# Reshaping an antibody interface against a Hymenobacter STAS/SEC14 domain-containing protein

The starting design was an antibody Fv set against a mostly helical face of the target, a STAS/SEC14 domain-containing protein from Hymenobacter. All structures and effects here were computed, not measured.

Target sequence: MPIALLSTSEVLDLYHDEENDWLYLDWKGALELANVQEDCQHILTYIGRLGTKKALNDNSHITKISWELVKWVADVYLPATARAGMACVAWVHSQALECRSDVELLLPVADSRPPLLSMFDDVAAAYAWLRSVRLPAAPARR

Starting design: VH: QVQLVQSGAELKKPGSSVKVSCKASGYDIEIYATNWVKQAPGQGLEWIGRIYALLELAHYNQDFKDKATLTVDKSTNTAYMELSSLRSEDTAVYYCARQEHHALDDWGQGTLVTVSS VL: DIQMTQSPSTLSASVGDRVTITCKASENIYNYLSWYQQKPGKAPKLLIYGASNLQTGVPSRFSGSGSGTDFTLTISSLQPDDFATYYCGQLYSRLLTFGQGTKVEVK

Predicted complex (target, then binder):
């Protein structure tokens, strides 16, 4: 599991898994567009600075997420992560069925452009898959 | 050696516009948020807005949403703020600042904009 | 908007004094509070981030404390270079807000 806490907010604990060299995003509670956007910018900064190409996006502790937020993530945030250097993301679903349904509806239409996105029901499956992905090294940005 | 260098002082007439530049060196402006702050003569700090270049998103103080427009040119590593319909109360020093650690960790030297008839 | 209220507005002190400035947020901002120093004609300079973390290059006589709504900047032994105006700012909410400032001046 993650070994270095990078930052924490009301809705996100952000970790760097130094052994695997990826970001672990532990989202929690009810997500609102305005607060998520600030945490998303913070994540983008760390992607660039650390040069990490992988993220484990854990939504399993999310209790509520709006359609508006999911659409913004699909249309704006995920493409931005690719521009910052992100190559693949393991996405762990929320246990809340309505949150899962919105994600499955909107994110599968986000096409084949980077980052490569795979969805999982639990962290262990996401972790194993993310470790298996082979990517070329890239230098960190400042 | 993070540094933000702003364009020089401006003397403007009411009703005109001004575009202030903020050139970053020592880091990639695209991966940090850039904030803009107003300080009128003898007054405190007033936040204008912030731009997230990679997100293509800007947030504005409500008092400035019809006054200021924020942009970034990644090819020159430069942020811009345009102020429109200038009035005498827009006379102030304007700062750009980089956002890090939920704080403004590096600031430009400031740009004085003077609006007079 | 989250309002930030500093006190005092002006503080007269002598070199060597312990100086305490307070900042109160109108709602919980956890520890997303920063402190800035500004001298006349110069840009603000970050001193403290995350309520208590000393920015690189800032002297150890500066310290910050607090969480939630009540925050304090302390200068343990005031030096001549410390006469300046100090601002708190919060960046928990989308809308960054500053306190009105505290001028520390020669007694």
């Amino acid at each position: 599991m993650p070994i270095a806490l990078l930052s924490t907010s009301e809705v996100l604990d952000l970790y760097h898994d130094e052994e695997n060299d990826w970001l672990y995003l532990d989202w929690k509670g009810a997500l609102e567009l305005a607060n998520v956007q600030e945490d998303c910018q913070h994540i983008l900064t760390y992607i660039g600075r650390l040069g990490t190409k992988k993220a484990l996006n854990d939504n399993s502790h999310i209790t509520k997420i709006s359609w508006e937020l999911v659409k913004w993530v699909a249309d704006v945030y995920l493409p931005a992560t690719a521009r910052a250097g992100m190559a693949c993301v393991a996405w762990v679903h929320s246990q809340a069925l309505e949150c899962r349904s919105d994600v499955e509806l909107l994110l599968p239409v986000a096409d084949s452009r980077p980052p490569l996105l795979s969805m999982f029901d639990d962290v262990a499956a996401a972790y194993a898959w993310l470790r298996s992905v082979r990517l070329p090294a890239a230098p960190a940005r400042r | 050696q993070v540094q933000l260098v702003q364009s020089g002082a401006e003397l403007k007439k009411p009703g005109s516009s001004v575009k202030v530049s903020c050139k970053a060196s020592g880091y990639d402006i695209e991966i940090y948020a850039t904030n803009w702050v107003k300080q009128a003569p003898g007054q405190g700090l007033e936040w204008i807005g912030r731009i997230y270049a990679l997100l293509e998103l800007a947030h504005y103080n409500q008092d400035f949403k019809d006054k200021a427009t924020l942009t970034v040119d990644k090819s020159t590593n430069t942020a811009y703020m345009e102020l429109s319909s200038l009035r005498s109360e827009d006379t102030a020093v304007y700062y750009c600042a980089r956002q890090e650690h939920h704080a403004l960790d590096d600031w430009g030297q400031g740009t004085l904009v003077t609006v007079s008839s | 908007d989250i309002q930030m209220t500093q006190s005092p507005s002006t503080l007269s002190a002598s070199v060597g004094d312990r100086v305490t400035i307070t900042c109160k947020a109108s709602e919980n901002i956890y520890n997303y509070l920063s402190w800035y120093q500004q001298k006349p004609g110069k840009a603000p300079k970050l001193l403290i981030y995350g309520a208590s973390n000393l920015q690189t290059g800032v002297p150890s006589r500066f310290s910050g404390s607090g969480s939630g709504t009540d925050f304090t900047l302390t200068i343990s032994s005031l030096q001549p270079d410390d006469f300046a105006t100090y601002y708190c700012g919060q960046l928990y909410s989308r809308l960054l807000t500053f306190g009105q400032g505290t001028k520390v001046e020669v007694k």

Numbering is sequential along each chain. Heavy-chain Ile31, Leu54 and Leu55 lay against the target's helices, while heavy-chain Arg50 and Glu100 formed salt bridges with target Glu38 and Arg49, respectively. Light-chain Tyr32 rested on target Ser9.

## The edges of the site

The first design carried heavy-chain H59T in CDR-H2, where histidine had grazed target Gln37. It was expected to bind far more weakly than its parent sequence, the starting design. No reliable pose emerged, and so slight a contact did not explain the loss.

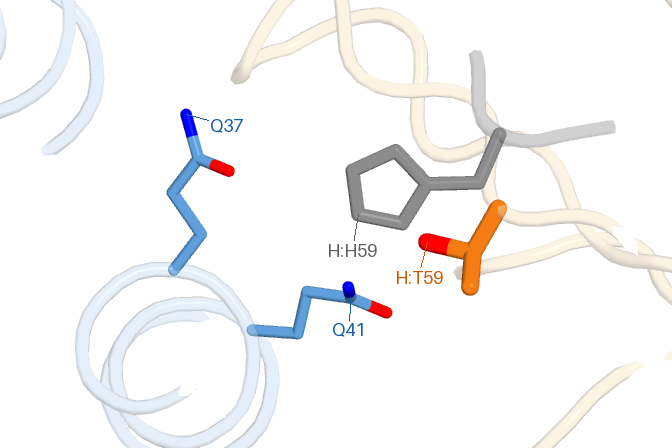
Heavy-chain H59T near target Gln37 and Gln41, with the old side chain gray, the new one orange and target residues blue. Throughout, dashed lines are the polar contacts of just the one model drawn; a bond that most other predictions lack is treated as absent in the text.

Light-chain Y92R replaced a CDR-L3 tyrosine that had no lasting target contact. This variant was predicted to associate more readily and became the parent sequence. The arginine formed a salt bridge with target Glu10, probably giving an idle position a useful partner.

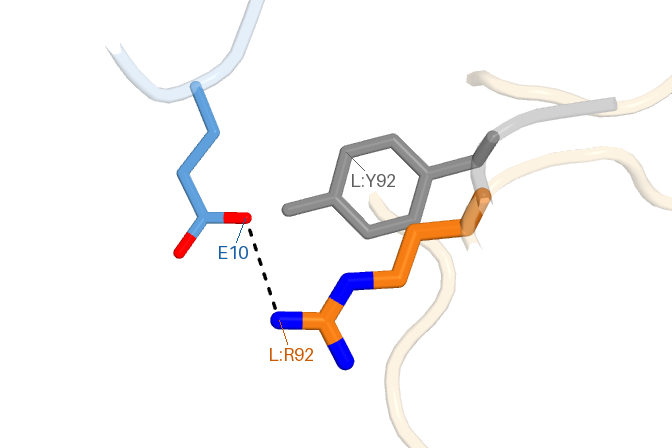
Light-chain Y92R beside target Glu10.

## The helical face and the Glu10 loop

Heavy-chain I31Y+L55F altered CDR-H1 and CDR-H2. Ile31 had touched target Gly48 and Arg141, its backbone hydrogen-bonding to Gln41 and Thr45, while Leu55 had nestled against target Gln41, Leu44, Trp72 and Tyr77. The pair seemed highly unfavorable to predicted binding. The model found no convincing pose, perhaps because one or both rings crowded the helices.

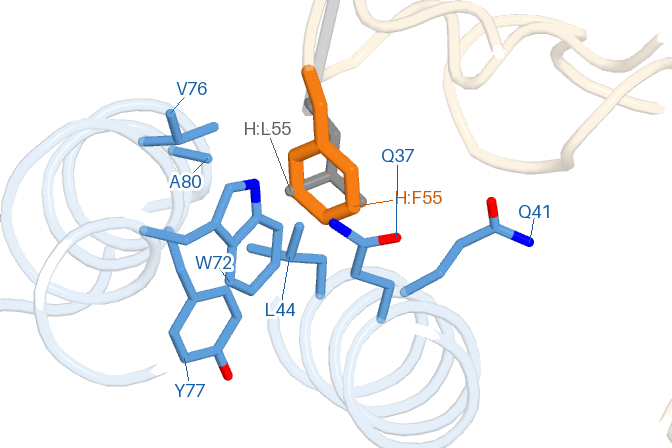
Heavy-chain L55F among target Gln41, Leu44, Trp72 and Tyr77.

The next design combined heavy-chain I31L + light-chain Y30K, changing that same isoleucine and a CDR-L1 tyrosine lying against target Glu10. With these mutations, the modelled interaction was reinforced, and both were kept. Leu31 retained the backbone hydrogen bonds and Gly48 contact, and Lys30 added a salt bridge to Glu10, although heavy-chain Tyr32 lost its packing against target Arg49. Charge pairing may have helped, but neither mutation was tested alone.

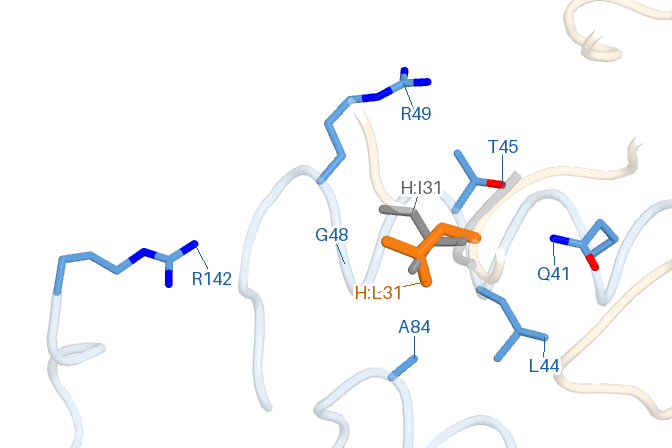
Heavy-chain I31L near target Gln41, Thr45 and Gly48.

Heavy-chain L31V + light-chain R94T replaced the leucine over target Gly48 and a CDR-L3 arginine touching target Ala34. Binding was expected to be much weaker than with the parent sequence. The antibody could not be placed reliably; valine's shorter reach or the missing arginine could have been responsible.

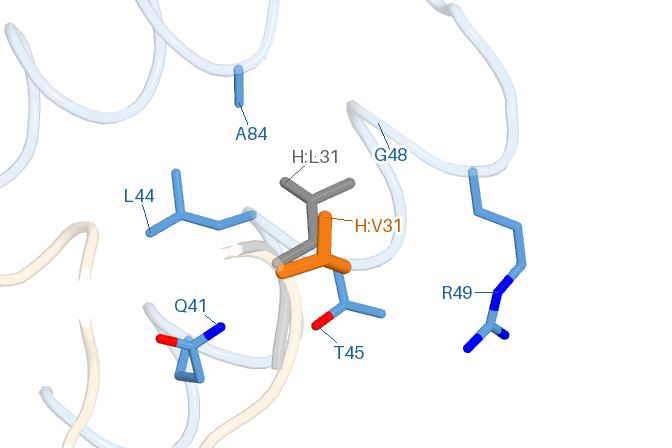
Heavy-chain L31V, overlaid on the parent's pose, near target Gln41, Thr45 and Gly48.

## CDR-H2 and CDR-H3 along the helices

Heavy-chain L54Q changed a CDR-H2 leucine that had contacted target Leu44 and Ala84, with a backbone hydrogen bond to Arg83. The variant was predicted to associate far less readily than the parent sequence. It had no dependable pose, suggesting that a polar amide suited this greasy patch poorly.

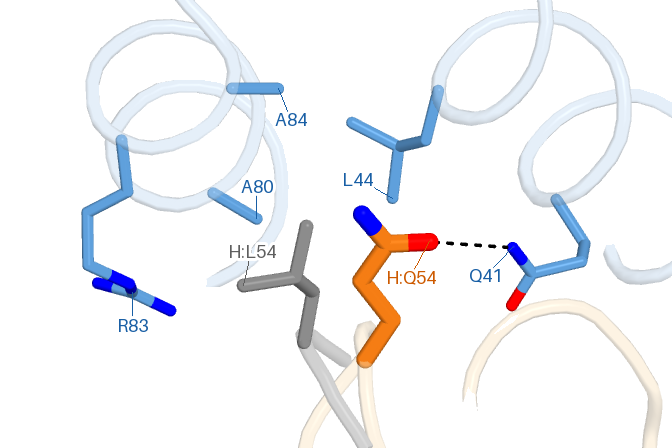
Heavy-chain L54Q beside target Leu44, Arg83 and Ala84.

Heavy-chain H101G removed a CDR-H3 side chain with no consistent target contact. It seemed inconsequential for predicted binding and was not kept. The glycine backbone hydrogen-bonded to target His42, and heavy-chain Leu54 gained packing against target Arg83, but extra loop flexibility may have offset these gains.

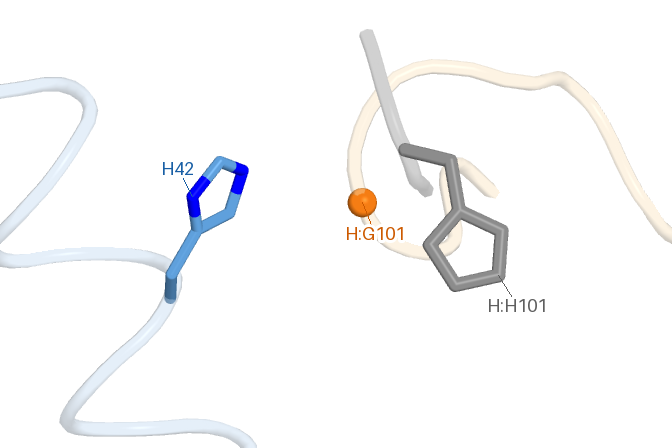
Heavy-chain H101G beside target His42.

Heavy-chain L55V shortened the leucine lodged among target Gln41, Leu44, Trp72 and Tyr77. Due to this mutation, the modelled interaction was severely undermined. No trustworthy pose remained, plausibly because valine, which branches nearer the backbone, could not fill the same space.

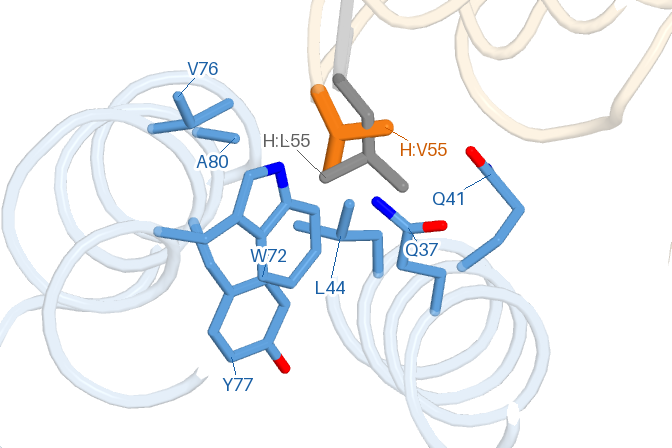
Heavy-chain L55V among target Leu44, Trp72, Val76 and Tyr77.

Heavy-chain L54N replaced the leucine resting on target Leu44 and Ala84. This design was expected to bind much less tightly than the parent sequence, and its placement was uncertain. Asparagine is roughly leucine's size, so, as with glutamine, polarity was the likely problem.

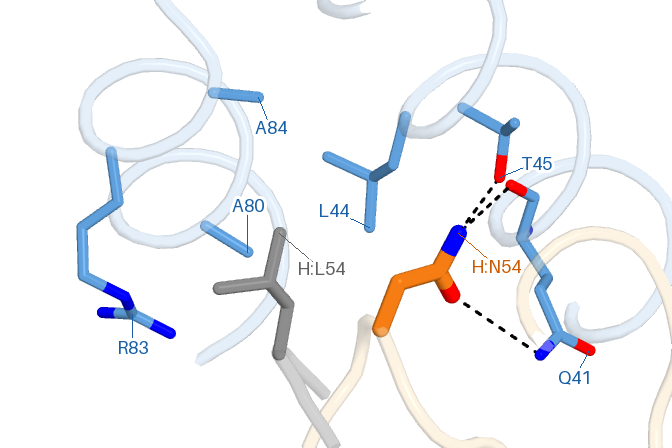
Heavy-chain L54N near target Leu44, Ala80, Arg83 and Ala84.

Heavy-chain H102R exchanged a CDR-H3 histidine that had only brushed target Glu38 and His42. The variant was predicted to associate more readily and became the parent sequence. Arginine lay against Glu38, where its length and positive charge probably suited the acidic stretch of helix.

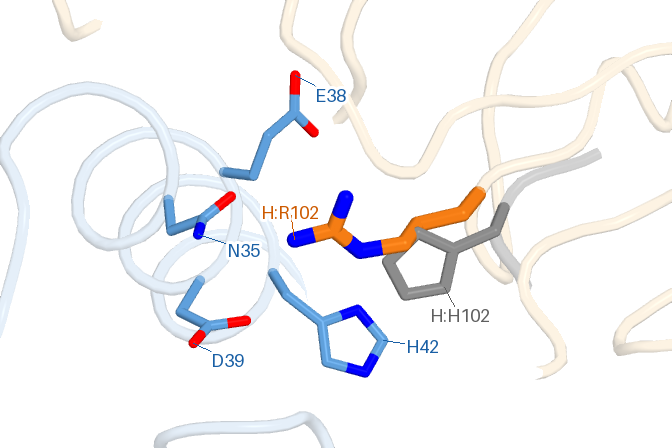
Heavy-chain H102R near target Glu38, Asp39 and His42.

## The hydrophobic patch and its acidic neighbors

Heavy-chain L54R + light-chain R92W replaced the leucine then touching target Arg83 and Ala84 and the arginine paired with target Glu10. In the parent sequence, this seemed strongly unfavorable to computed binding. No credible pose was found. Charge repulsion from Arg83, lost hydrophobic packing and removal of the salt bridge were all possible causes.

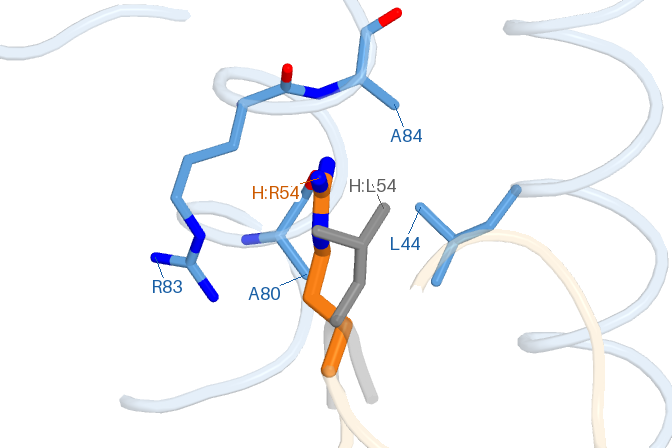
Heavy-chain L54R beside target Leu44, Arg83 and Ala84.

Heavy-chain L55Y put a ring where leucine had met target Gln41, Leu44, Trp72 and Tyr77. The mutation greatly undermined the predicted interaction, leaving the pose unresolved. Taken with valine, this suggested that the site needed leucine's particular size and shape.

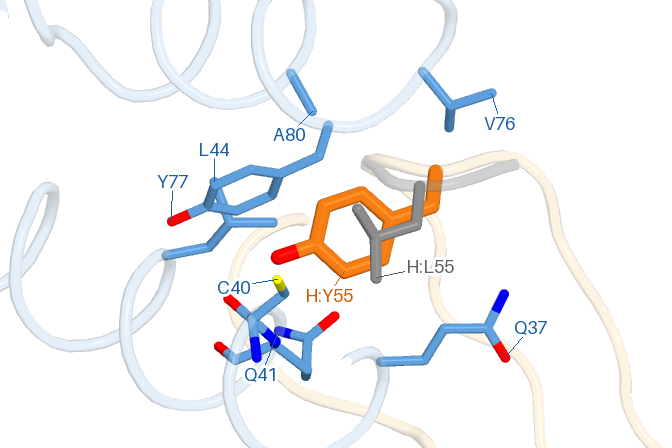
Heavy-chain L55Y, overlaid on the parent's pose, near target Gln41, Leu44 and Tyr77.

Heavy-chain Q99A + light-chain Y32R changed two hydrogen-bonding residues: the CDR-H3 glutamine had engaged target Glu38, and the CDR-L1 tyrosine the backbone of target Glu10. Far weaker binding was expected than with the parent sequence. Ala99 made no persistent contact, and Arg32 merely skimmed target Ser9 and Glu10. Heavy-chain His59 gained a hydrogen bond to target Gln37, and heavy-chain Arg102 reached target Asp39 and His42, but these apparently did not compensate.

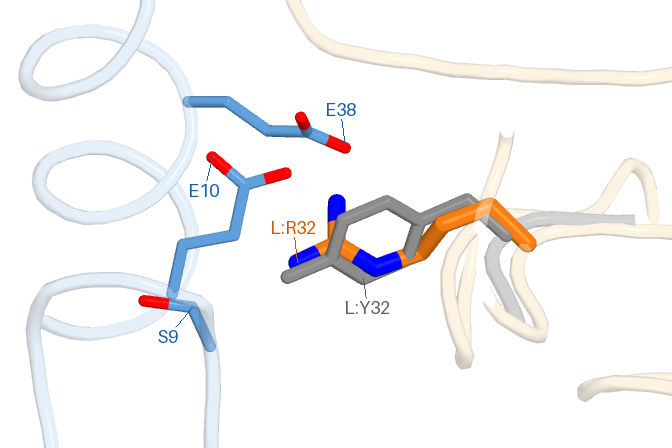
Light-chain Y32R near target Ser9, Glu10 and Glu38.

## Around target Gln41

Heavy-chain L31A trimmed the leucine that had covered target Gly48 and made backbone hydrogen bonds to Gln41 and Thr45. The variant was predicted to associate much less readily than the parent sequence. No firm pose emerged. Alanine offers the same backbone groups, so the larger side chain probably mattered for packing or loop positioning.

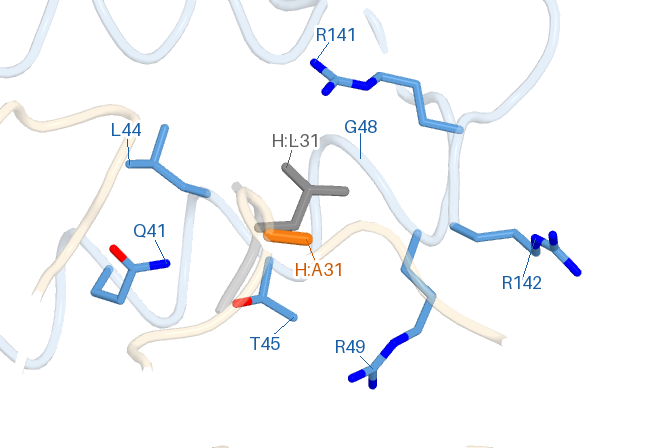
Heavy-chain L31A, overlaid on the parent's pose, near target Gln41, Thr45 and Gly48.

Heavy-chain A33G + light-chain L95P changed a CDR-H1 alanine scarcely reaching target Gln41 and a CDR-L3 leucine without a regular target partner. The pair seemed favorable to predicted binding and entered the parent sequence. Neither position gained contacts. However, heavy-chain Leu31 and Leu55 reached target Ala84 and Cys40, respectively, and heavy-chain Arg102 traded packing against target Glu38 for a salt bridge with Asp39. Heavy-chain Gln99 lost its hydrogen bond to Glu38. Either mutation might have acted indirectly by reshaping a loop.

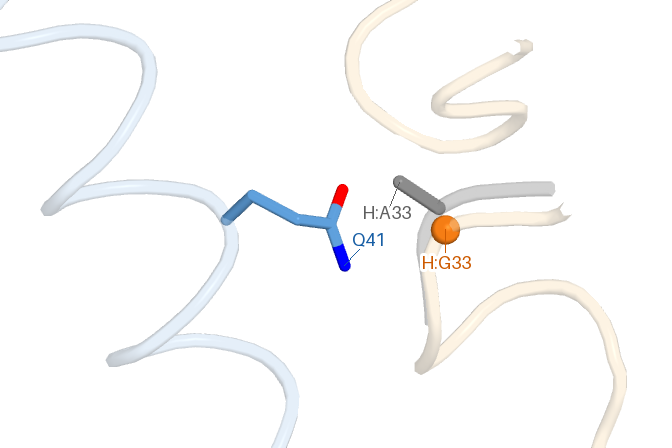
Heavy-chain A33G beside target Gln41.

Heavy-chain L55V+H101K replaced the leucine contacting target Cys40, Gln41, Leu44, Trp72 and Tyr77, and a histidine just brushing target His42. Due to the pair, the modelled interaction was sharply weakened, and the parent sequence stood. Valine touched only target Trp72 and Val76, and Lys101 found no stable partner. Heavy-chain Leu31 lost target Ala84, although light-chain Lys30 regained a salt bridge to target Glu10. Given the result for L55V alone, valine was the likelier cause.

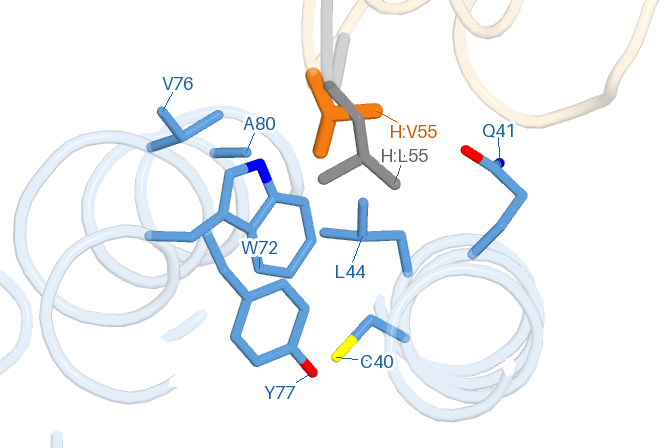
Heavy-chain L55V among target Cys40, Leu44, Trp72, Val76 and Tyr77.

## The whole interface

The best design combined heavy-chain I31L+A33G+H102R with light-chain Y30K+Y92R+L95P. It had a confidently modelled interface and was predicted to bind far better than the starting design.

Final design: VH: QVQLVQSGAELKKPGSSVKVSCKASGYDIELYGTNWVKQAPGQGLEWIGRIYALLELAHYNQDFKDKATLTVDKSTNTAYMELSSLRSEDTAVYYCARQEHRALDDWGQGTLVTVSS VL: DIQMTQSPSTLSASVGDRVTITCKASENIKNYLSWYQQKPGKAPKLLIYGASNLQTGVPSRFSGSGSGTDFTLTISSLQPDDFATYYCGQLRSRPLTFGQGTKVEVK

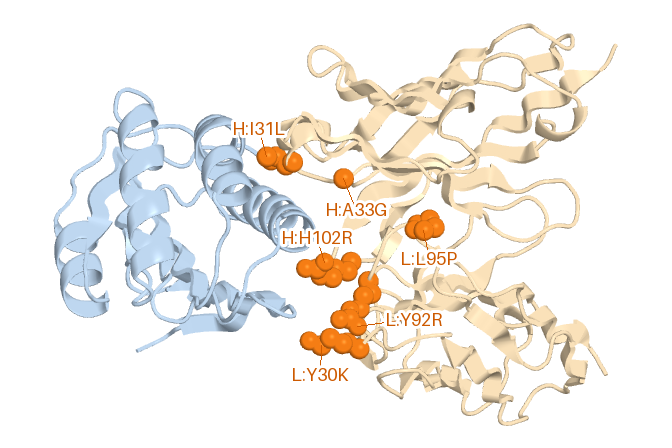
The final complex, with the target pale blue, the antibody pale orange and mutated side chains as orange spheres.

The predictions favored leucines at heavy-chain positions 31, 54 and 55, covering the target's helical face around Gly48, Leu44, Ala84, Trp72 and Tyr77. Around them, they favored complementary charges: heavy-chain Arg50 and light-chain Arg94 at target Glu38, heavy-chain Arg102 at target Asp39, light-chain Lys30 and Arg92 at target Glu10, and heavy-chain Glu100 at target Arg49. Heavy-chain Tyr32 and Tyr52 and light-chain Tyr32 supplied hydrogen bonds, while heavy-chain Gly33 and light-chain Pro95 were favored as a pair.

On the heavy chain, the predictions argued against alanine at 31, polar amides at 54, shorter or aromatic side chains at 55, and threonine at 59. They favored added positive charge where it met an acidic partner and left the leucine packing intact.